Designing a nanobody against a Nocardia ankyrin repeat protein

The target, an ankyrin repeat domain-containing protein from Nocardia (possibly one domain of it): MAVVRGDADEVRRAHEAGVDLASVTTPAEWPPLCAAAYSGSPECVQLLLRAGARVDVRMGPQAGSSGGKTPRELAAMHVTDGTAEILRLLAQ

The starting binder, a nanobody of 120 residues: QVQLQESGGGLVQAGGSLRLSCAASGSIFSIILAGWYRQAPGKQRELLASILDDGTAFYADSVKDRFTISRDNAKNTVYLQINSLKPEDTAVYYCNSIVEDTRGTEHLYWGQGTQVTVSS

Here is the predicted structure of the unmutated complex.
């Protein structure tokens, strides 16, 4: 999934094509906003928030040590150059 | 500008404890997120613990029973208490912080590292 890779251009194209970015998930995969926060892409985080992603979404219990965590908590577990902006965006 | 300085490292015997400090100085409004990491020779740097401005803390599974992160906002200092030390804990320990400056801009900073050496 492009959000897992932090590929903002792919995510933007999907959004423009009408894909519901905020609701795409599987039990084995991260909710998109969680994936964007962890991967460190502020652009993906912003696109997902504009698409209606909820900041209080949580990882499913099948995610091991990441289970139950919010996007903000996941950003805190994997700090990148983009994490400062991500935390600002998530603080809405 | 903000600077981070680690201290508290050194040589310790197995089973011992150290308290590492990461003091931030400069134009600081708040520390939004702070983390402690370590890197042993030939290995990748690994996250040990992090703490958010609301006090929520996270720990790597490998250390969660032995390490405690805490913060003193009045001193702009973040601590890592490292207990029951083993020779495999030998590494350079680094802190980082995402700091909001007095103009409202957030930046990530890294310290220079402090050596922890655990002898058997």
């Amino acid at each position: 999934m492009a959000v897992v890779r932090g590929d903002a251009d792919e995510v933007r194209r999907a959004h423009e094509a009408g894909v519901d970015l905020a609701s795409v998930t599987t039990p084995a995969e991260w909710p998109p906003l969680c994936a964007a926060a962890y991967s460190g892409s502020p652009e993906c985080v912003q696109l997902l928030l504009r698409a209606g992603a909820r900041v209080d979404v949580r990882m499913g219990p099948q995610a091991g040590s990441s289970g139950g965590k919010t996007p903000r908590e996941l950003a805190a577990m994997h700090v990148t150059d983009g994490t400062a902006e991500i935390l600002r965006l998530l603080a809405q | 500008q903000v600077q981070l300085q680690e201290s508290g490292g050194g040589l310790v015997q197995a089973g011992g404890s150290l308290r590492l400090s990461c003091a931030a100085s400069g134009s600081i409004f708040s520390i939004i997120l702070a983390g402690w990491y370590r890197q042993a020779p030939g290995k990748q740097r690994e996250l040990l613990a992090s703490i958010l401005d609301d006090g929520t803390a996270f720990y790597a599974d490998s250390v969660k029973d032995r390490f405690t992160i805490s913060r003193d906002n009045a001193k702009n200092t973040v601590y890592l208490q490292i207990n029951s030390l083993k020779p495999e804990d030998t590494a350079v320990y680094y802190c980082n912080s995402i700091v909001e400056d007095t103009r409202g801009t957030e930046h990530l900073y890294w310290g220079q590292g402090t050596q922890v050496t655990v002898s058997s």

The site is mostly helical. Target residues A76, M77, T83, A84 and L87 offer a largely nonpolar surface, which V79 and T80 extend into a loop. K69, R72, E73 and R88 add charges. Numbering runs sequentially along each chain and follows no antibody scheme.

In the starting nanobody, L33 of CDR1 rests on target A76 and L87, and framework L47 on target M77. CDR2 meets the target stretch from K69 to M77 through S50, L52, D53 and F58, while CDR3 meets the stretch from V79 to R88 through I98, E106 and L108.

All structures and binding effects here are a prediction model's presumably sensible estimates, and none has been measured. Each variant is built on, and compared with, the best design so far, called the parent.

Variant 1. D53P replaces the CDR2 aspartate that forms a salt bridge with target R72. By the model, the variant is much less likely to bind, and the parent stays. No reliable placement on the target emerges. Proline removes the negative charge and also restricts the loop's backbone, so either change could be responsible.

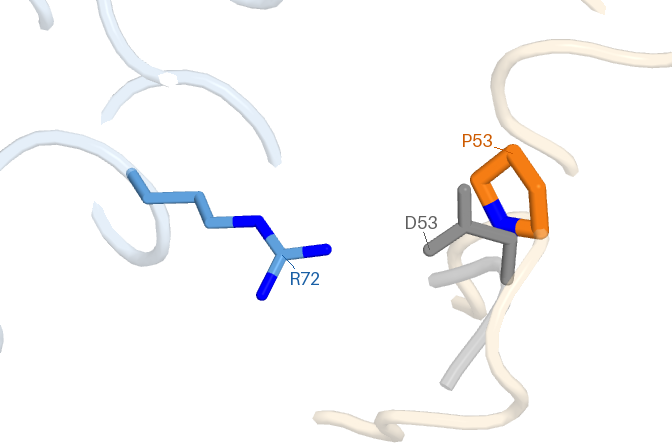
D53P is shown with target R72, with the old side chain in gray, the new one in orange and the target in blue. The close-ups each come from a single predicted structure, whose polar contacts are dashed; the discussion ignores those that don't recur across predictions.

Variant 2. I98V shortens a CDR3 side chain that lies against target T83 and A84. The predicted effect is positive, and this becomes the parent. V98 keeps the contact with A84 and meets L87 in place of T83. Valine is still branched and nonpolar but has one carbon fewer, which may let it settle more comfortably against this helix.

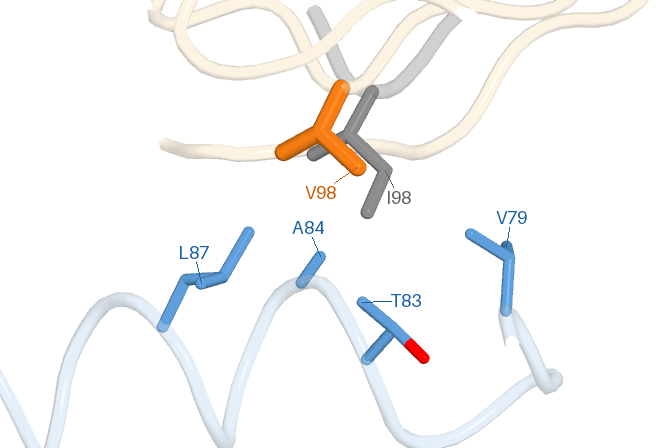
I98V is shown with target V79, T83, A84 and L87.

Variant 3. I32T and L33F alter neighbors in CDR1. Both old residues touch target L87, and L33 also touches A76. The pair is predicted to be strongly deleterious and is dropped. The model cannot settle on a complex. Threonine offers less nonpolar surface and phenylalanine may be too bulky for the leucine's space, but their effects cannot be separated.

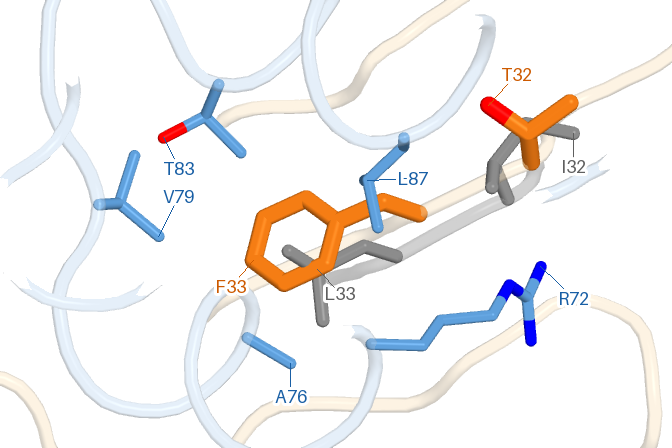
I32T and L33F appear with target R72, A76, V79, T83 and L87.

Variant 4. L33H and L108F put rings in place of two leucines, the first on target A76 and L87, the second, in CDR3, on target V79. This variant comes out far behind in the prediction, so both leucines stay. Its position on the target is uncertain. A polar histidine may suit the nonpolar patch poorly, and the larger phenylalanine could crowd the target loop.

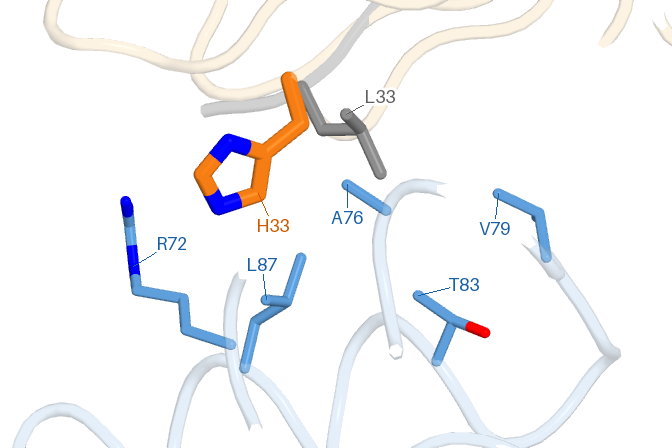
L33H, laid onto the earlier design's pose, is shown with target R72, A76, V79, T83 and L87.

Variant 5. S50T adds a methyl group to the CDR2 serine that hydrogen bonds to the backbone of target A76. The result is expected to be a weaker binder, and serine is retained. T50 makes the same hydrogen bond, so the contacts do not explain the loss. Perhaps there is little room for a branch so near the target backbone.

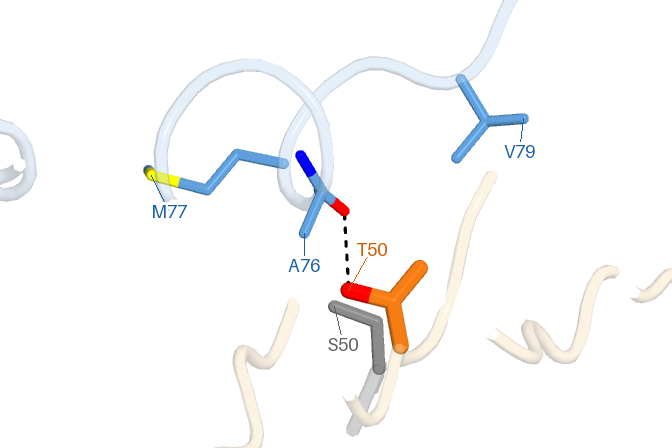
S50T is shown with target A76, M77 and V79.

Variant 6. T56S and F58Y both fall in CDR2, where T56 only grazes target E73 and F58 lies across K69, E73, A76 and M77. The variant comes out ahead in the prediction, and both mutations are carried forward. S56 now hydrogen bonds to E73, while the packing of Y58 narrows to M77. The new polar bond may outweigh the lost packing, although neither mutation can be credited alone.

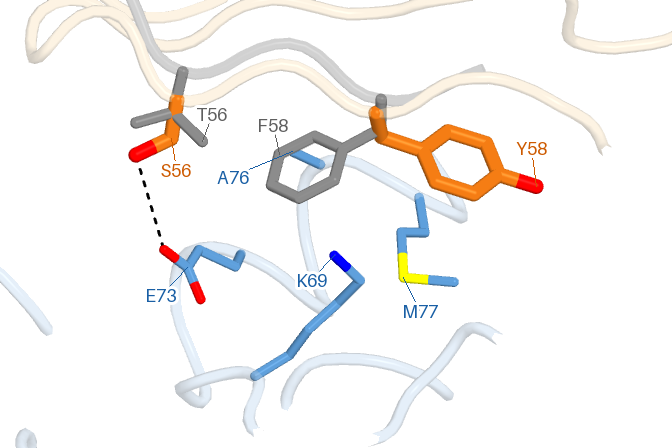
T56S and F58Y appear with target K69, E73, A76 and M77.

Variant 7. Y58Q removes the ring that rests on target M77, and E106D shortens the CDR3 glutamate that lies against target R88. Together they are predicted to be neutral, so the parent stands. Q58 hydrogen bonds to K69 and the backbone of E73, and packs against both residues and M77. D106 only brushes A84 and R88. A gain at one position may offset a loss at the other, or neither may matter much. A richer set of contacts need not mean a better design.

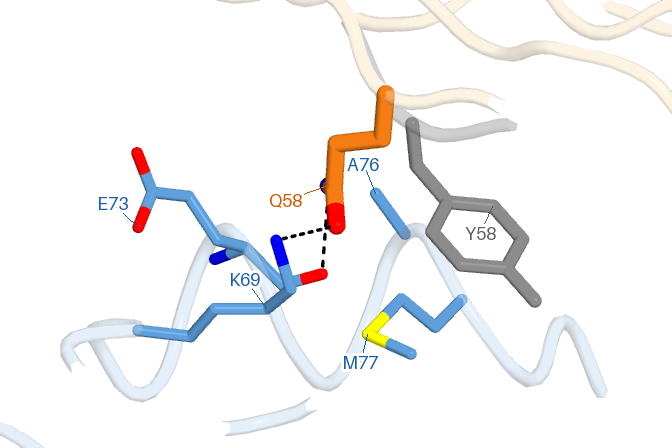
Y58Q is shown with target K69, E73, A76 and M77.

Variant 8. Y58F takes the hydroxyl off the ring on target M77, again alongside E106D at the contact with target R88. The model finds this about as likely to bind as the parent, which is kept. F58 stays on M77, and D106 again has only a glancing contact with A84 and R88. With D106 common to both variants, glutamine and phenylalanine fare alike at position 58, suggesting a tolerant position.

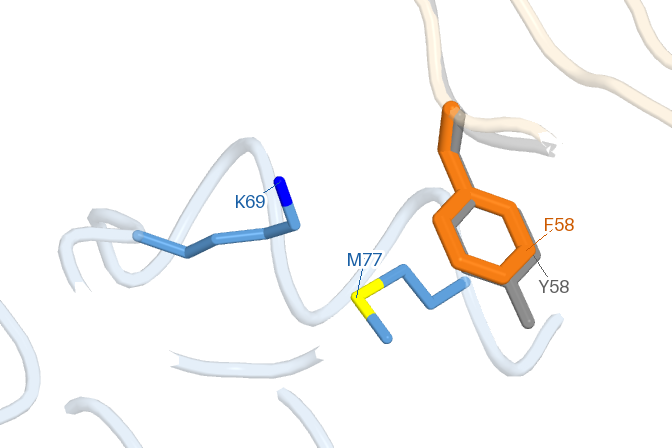
Y58F is shown with target K69 and M77.

Variant 9. L52Y and Y58W enlarge two CDR2 side chains. In the parent, L52 sits against target R72, E73 and A76, and Y58 against M77. The predicted effect is strongly negative, and the variant is set aside. There is no trustworthy complex to inspect. One or both larger rings may keep CDR2 from seating against the helix.

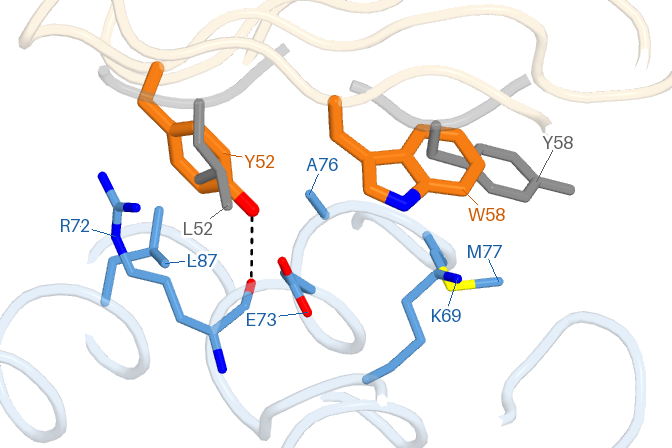
L52Y and Y58W appear with target K69, R72, E73, A76, M77 and L87.

Variant 10. S50T, at the hydrogen bond to the target A76 backbone, is combined with Y58E, at the contact with target M77. This variant is less likely to bind, by the model, and is not kept. T50 now packs against A76 without the hydrogen bond. E58 forms a salt bridge with target K69 but also approaches the like charge of E73, which may cancel the benefit. Since S50T is unfavorable alone, the loss cannot be assigned to the glutamate.

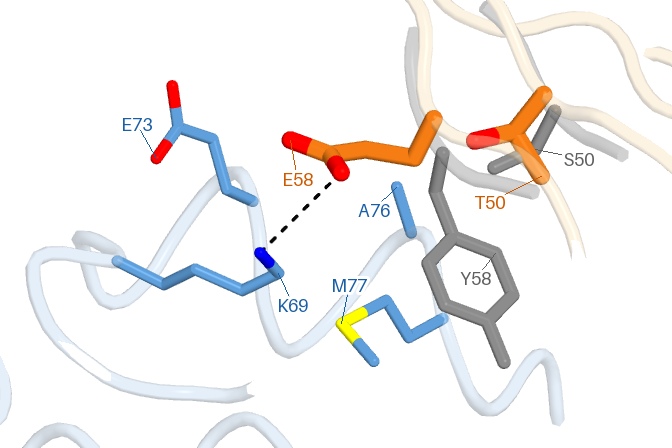
S50T and Y58E appear with target K69, E73, A76 and M77.

Variant 11. E106G and L108I change the CDR3 residues that rest on target R88 and V79, respectively. The pair is predicted to be deleterious, leaving the parent in place. G106 scarcely reaches A84, I108 lies against D81 instead of V79, and binder V98 loses its contact with target L87. Removing one side chain and moving the branch point of another seems to shift how CDR3 sits.

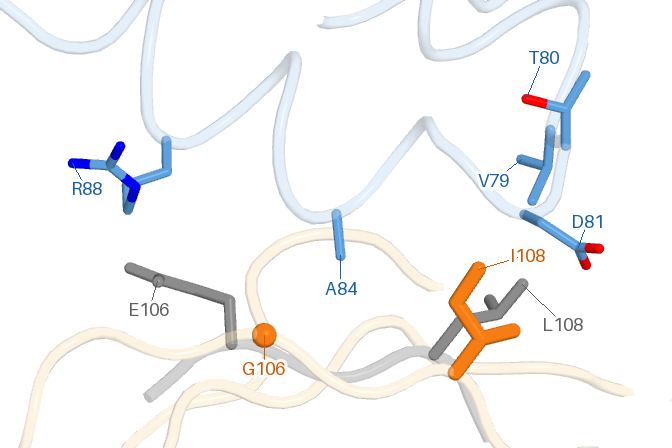
E106G and L108I appear with target V79, T80, D81, A84 and R88.

Variant 12. A57T changes a CDR2 residue with no consistent target contact, and E106V replaces the glutamate against target R88. The variant is expected to be a stronger binder and becomes the parent. T57 still makes no lasting contact, whereas V106 packs against both A84 and R88. Elsewhere, binder D54 gains a salt bridge with target R72. Valine plausibly suits the alanine and the nonpolar stem of the arginine, but T57 might help indirectly by adjusting CDR2, so the credit belongs to the pair.

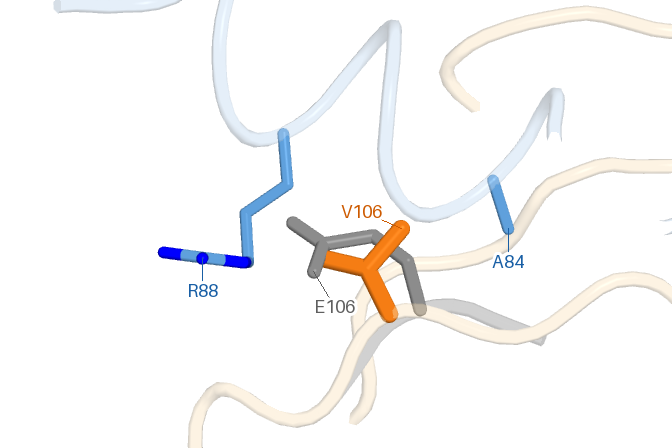
E106V is shown with target A84 and R88.

Variant 13. L33P replaces the leucine on target A76 and L87, while D53N neutralizes an aspartate paired with target R72. In the prediction this falls far behind the parent and is discarded. No dependable binding arrangement is found. Asparagine keeps the aspartate's size but cannot form a salt bridge, and proline may both lose packing and distort CDR1.

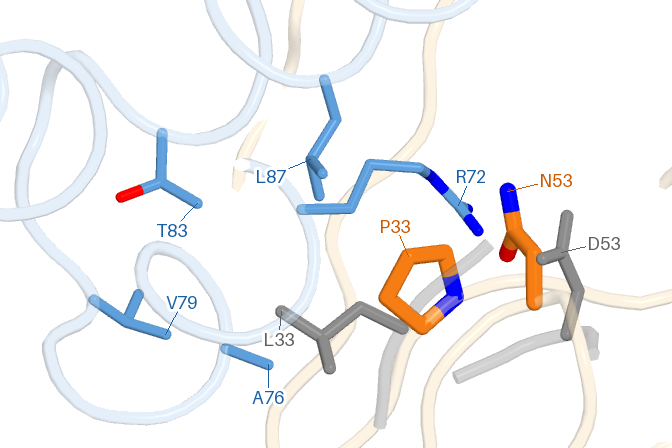
L33P and D53N, laid onto the earlier design's pose, appear with target R72, A76, V79, T83 and L87.

Variant 14. L52D puts a charge where leucine meets target R72, E73 and A76, and D53E lengthens the acid that pairs with R72. A much weaker binder is expected, so neither is adopted. The model cannot place the nanobody with confidence. D52 would give up nonpolar packing and could repel E73, while E53 keeps its charge but may hold it at an unsuitable distance.

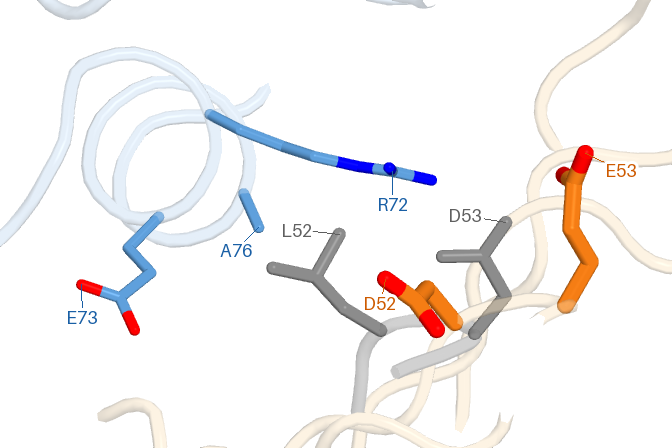
L52D and D53E appear with target R72, E73 and A76.

Variant 15. D53T, on its own, exchanges the aspartate paired with target R72 for a small neutral residue. The mutation is predicted to be strongly deleterious, and D53 stays. T53 makes no stable contact with the target. Because this loss involves neither a proline nor a second mutation, it points more directly to the salt bridge, for which neighboring binder D54 apparently cannot substitute.

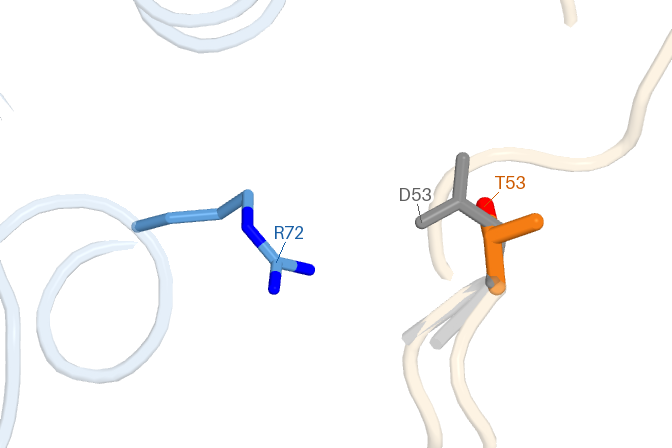
D53T is shown with target R72.

Variant 16. L33V shortens the leucine on target A76 and L87, and L52R replaces the one on target R72, E73 and A76. The model makes binding much less likely, and the parent is unchanged. The geometry of the complex is left unresolved. Valine may not reach as far as leucine, and arginine would bring bulk and positive charge close to R72, despite the acidic E73 nearby.

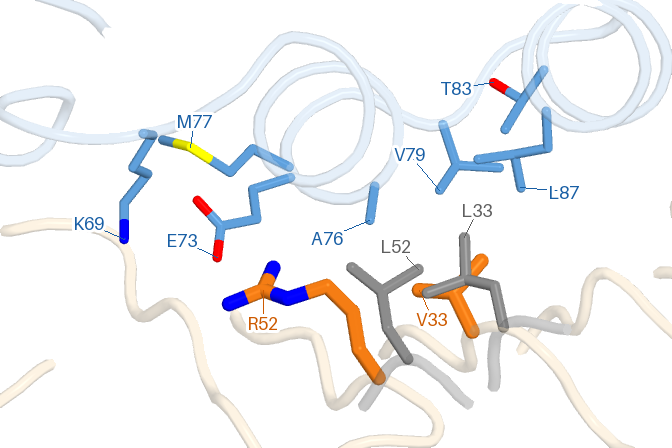
L33V and L52R appear with target residues including E73, A76 and L87.

Variant 17. Y58W enlarges the ring on target M77, and H107K changes a CDR3 residue that only skims target A84. The predicted effect is neutral, so the parent is retained. W58 rests on M77, and K107 remains just within reach of A84. Tryptophan appears to be tolerated here, which makes L52Y the likelier cause of the loss in variant 9.

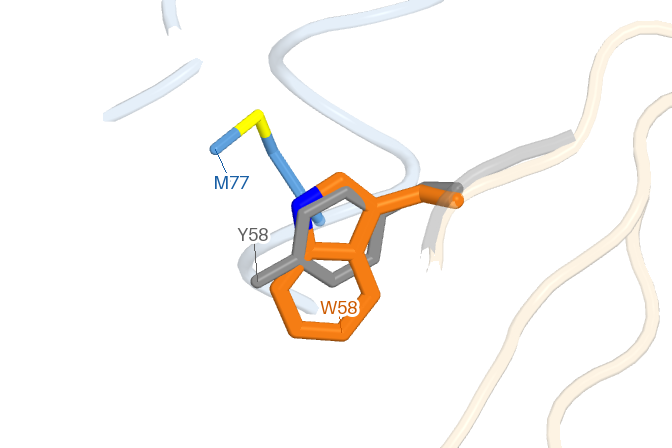
Y58W is shown with target M77.

Variant 18. V98G removes the CDR3 side chain that lies on target A84 and L87. The predicted effect is large and negative, and valine is kept. G98 hardly touches A84. Binder L33 gains a contact with target V79 and binder L52 with target L87, while binder S56 loses its hydrogen bond to E73. The nanobody seems to shift in response to the gap. Trimming isoleucine to valine is favorable, but this position evidently still needs some nonpolar bulk.

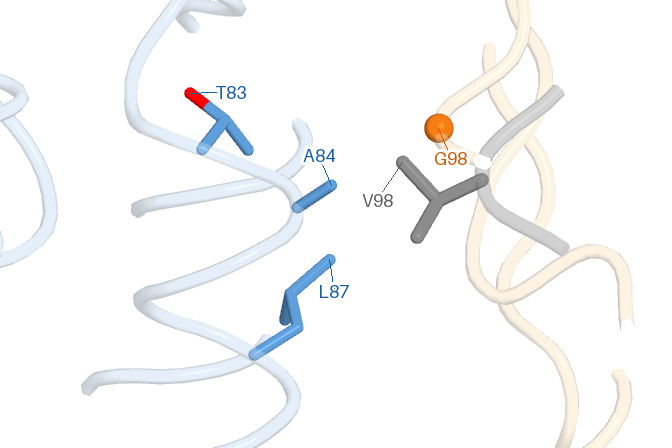
V98G is shown with target T83, A84 and L87.

Variant 19. L52D, at the contact with target R72, E73 and A76, is paired with H107Y, at the marginal contact with target A84. The variant comes out far behind in the prediction and is dropped. It yields no convincing complex. L52D is the likelier cause, since every variant that replaces this leucine fares badly, though none changes it alone.

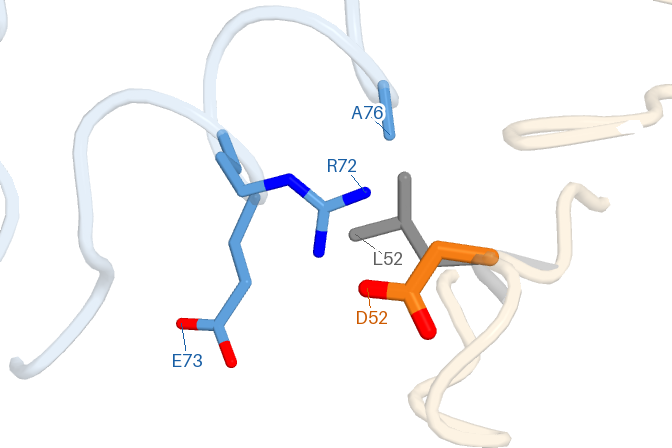
L52D, laid onto the earlier design's pose, is shown with target R72, E73 and A76.

The best design overall is variant 12, which carries T56S, A57T, F58Y, I98V and E106V. By the model, it is much more likely to bind than the starting nanobody, and its interface is predicted with confidence.

Its sequence: QVQLQESGGGLVQAGGSLRLSCAASGSIFSIILAGWYRQAPGKQRELLASILDDGSTYYADSVKDRFTISRDNAKNTVYLQINSLKPEDTAVYYCNSVVEDTRGTVHLYWGQGTQVTVSS

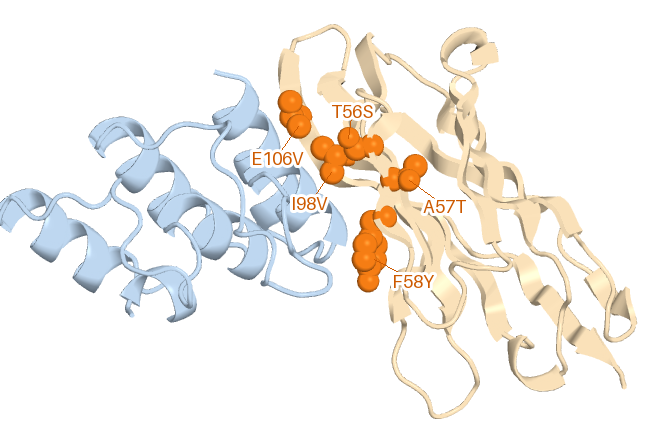
The whole final complex is shown with the target in pale blue, the binder in pale orange and the side chains that differ from the start as orange spheres.

Against this target, the predictions favor medium-sized aliphatic side chains over the nonpolar surface. Binder L33 covers target A76 and L87, and binder L52 covers R72, E73 and A76. Every variant replacing either leucine falls far behind, although each also carries a second mutation. At binder position 98, facing A84 and L87, valine is favored over isoleucine and strongly over glycine. Binder I32, L47, V106 and L108 complete the packing on target L87, M77, A84 with R88, and V79, respectively.

The favored polar contacts come from CDR2: aspartate at 53 for target R72, supported by D54, serine at 50 for the A76 backbone, and serine at 56 for E73. Binder position 58 is more permissive, accepting several aromatic rings or glutamine in the combinations tried. The predictions argue against losing the charge at 53, adding a branch at 50, removing the side chain at 98, or putting rings or charges in place of the leucines at 33 and 52.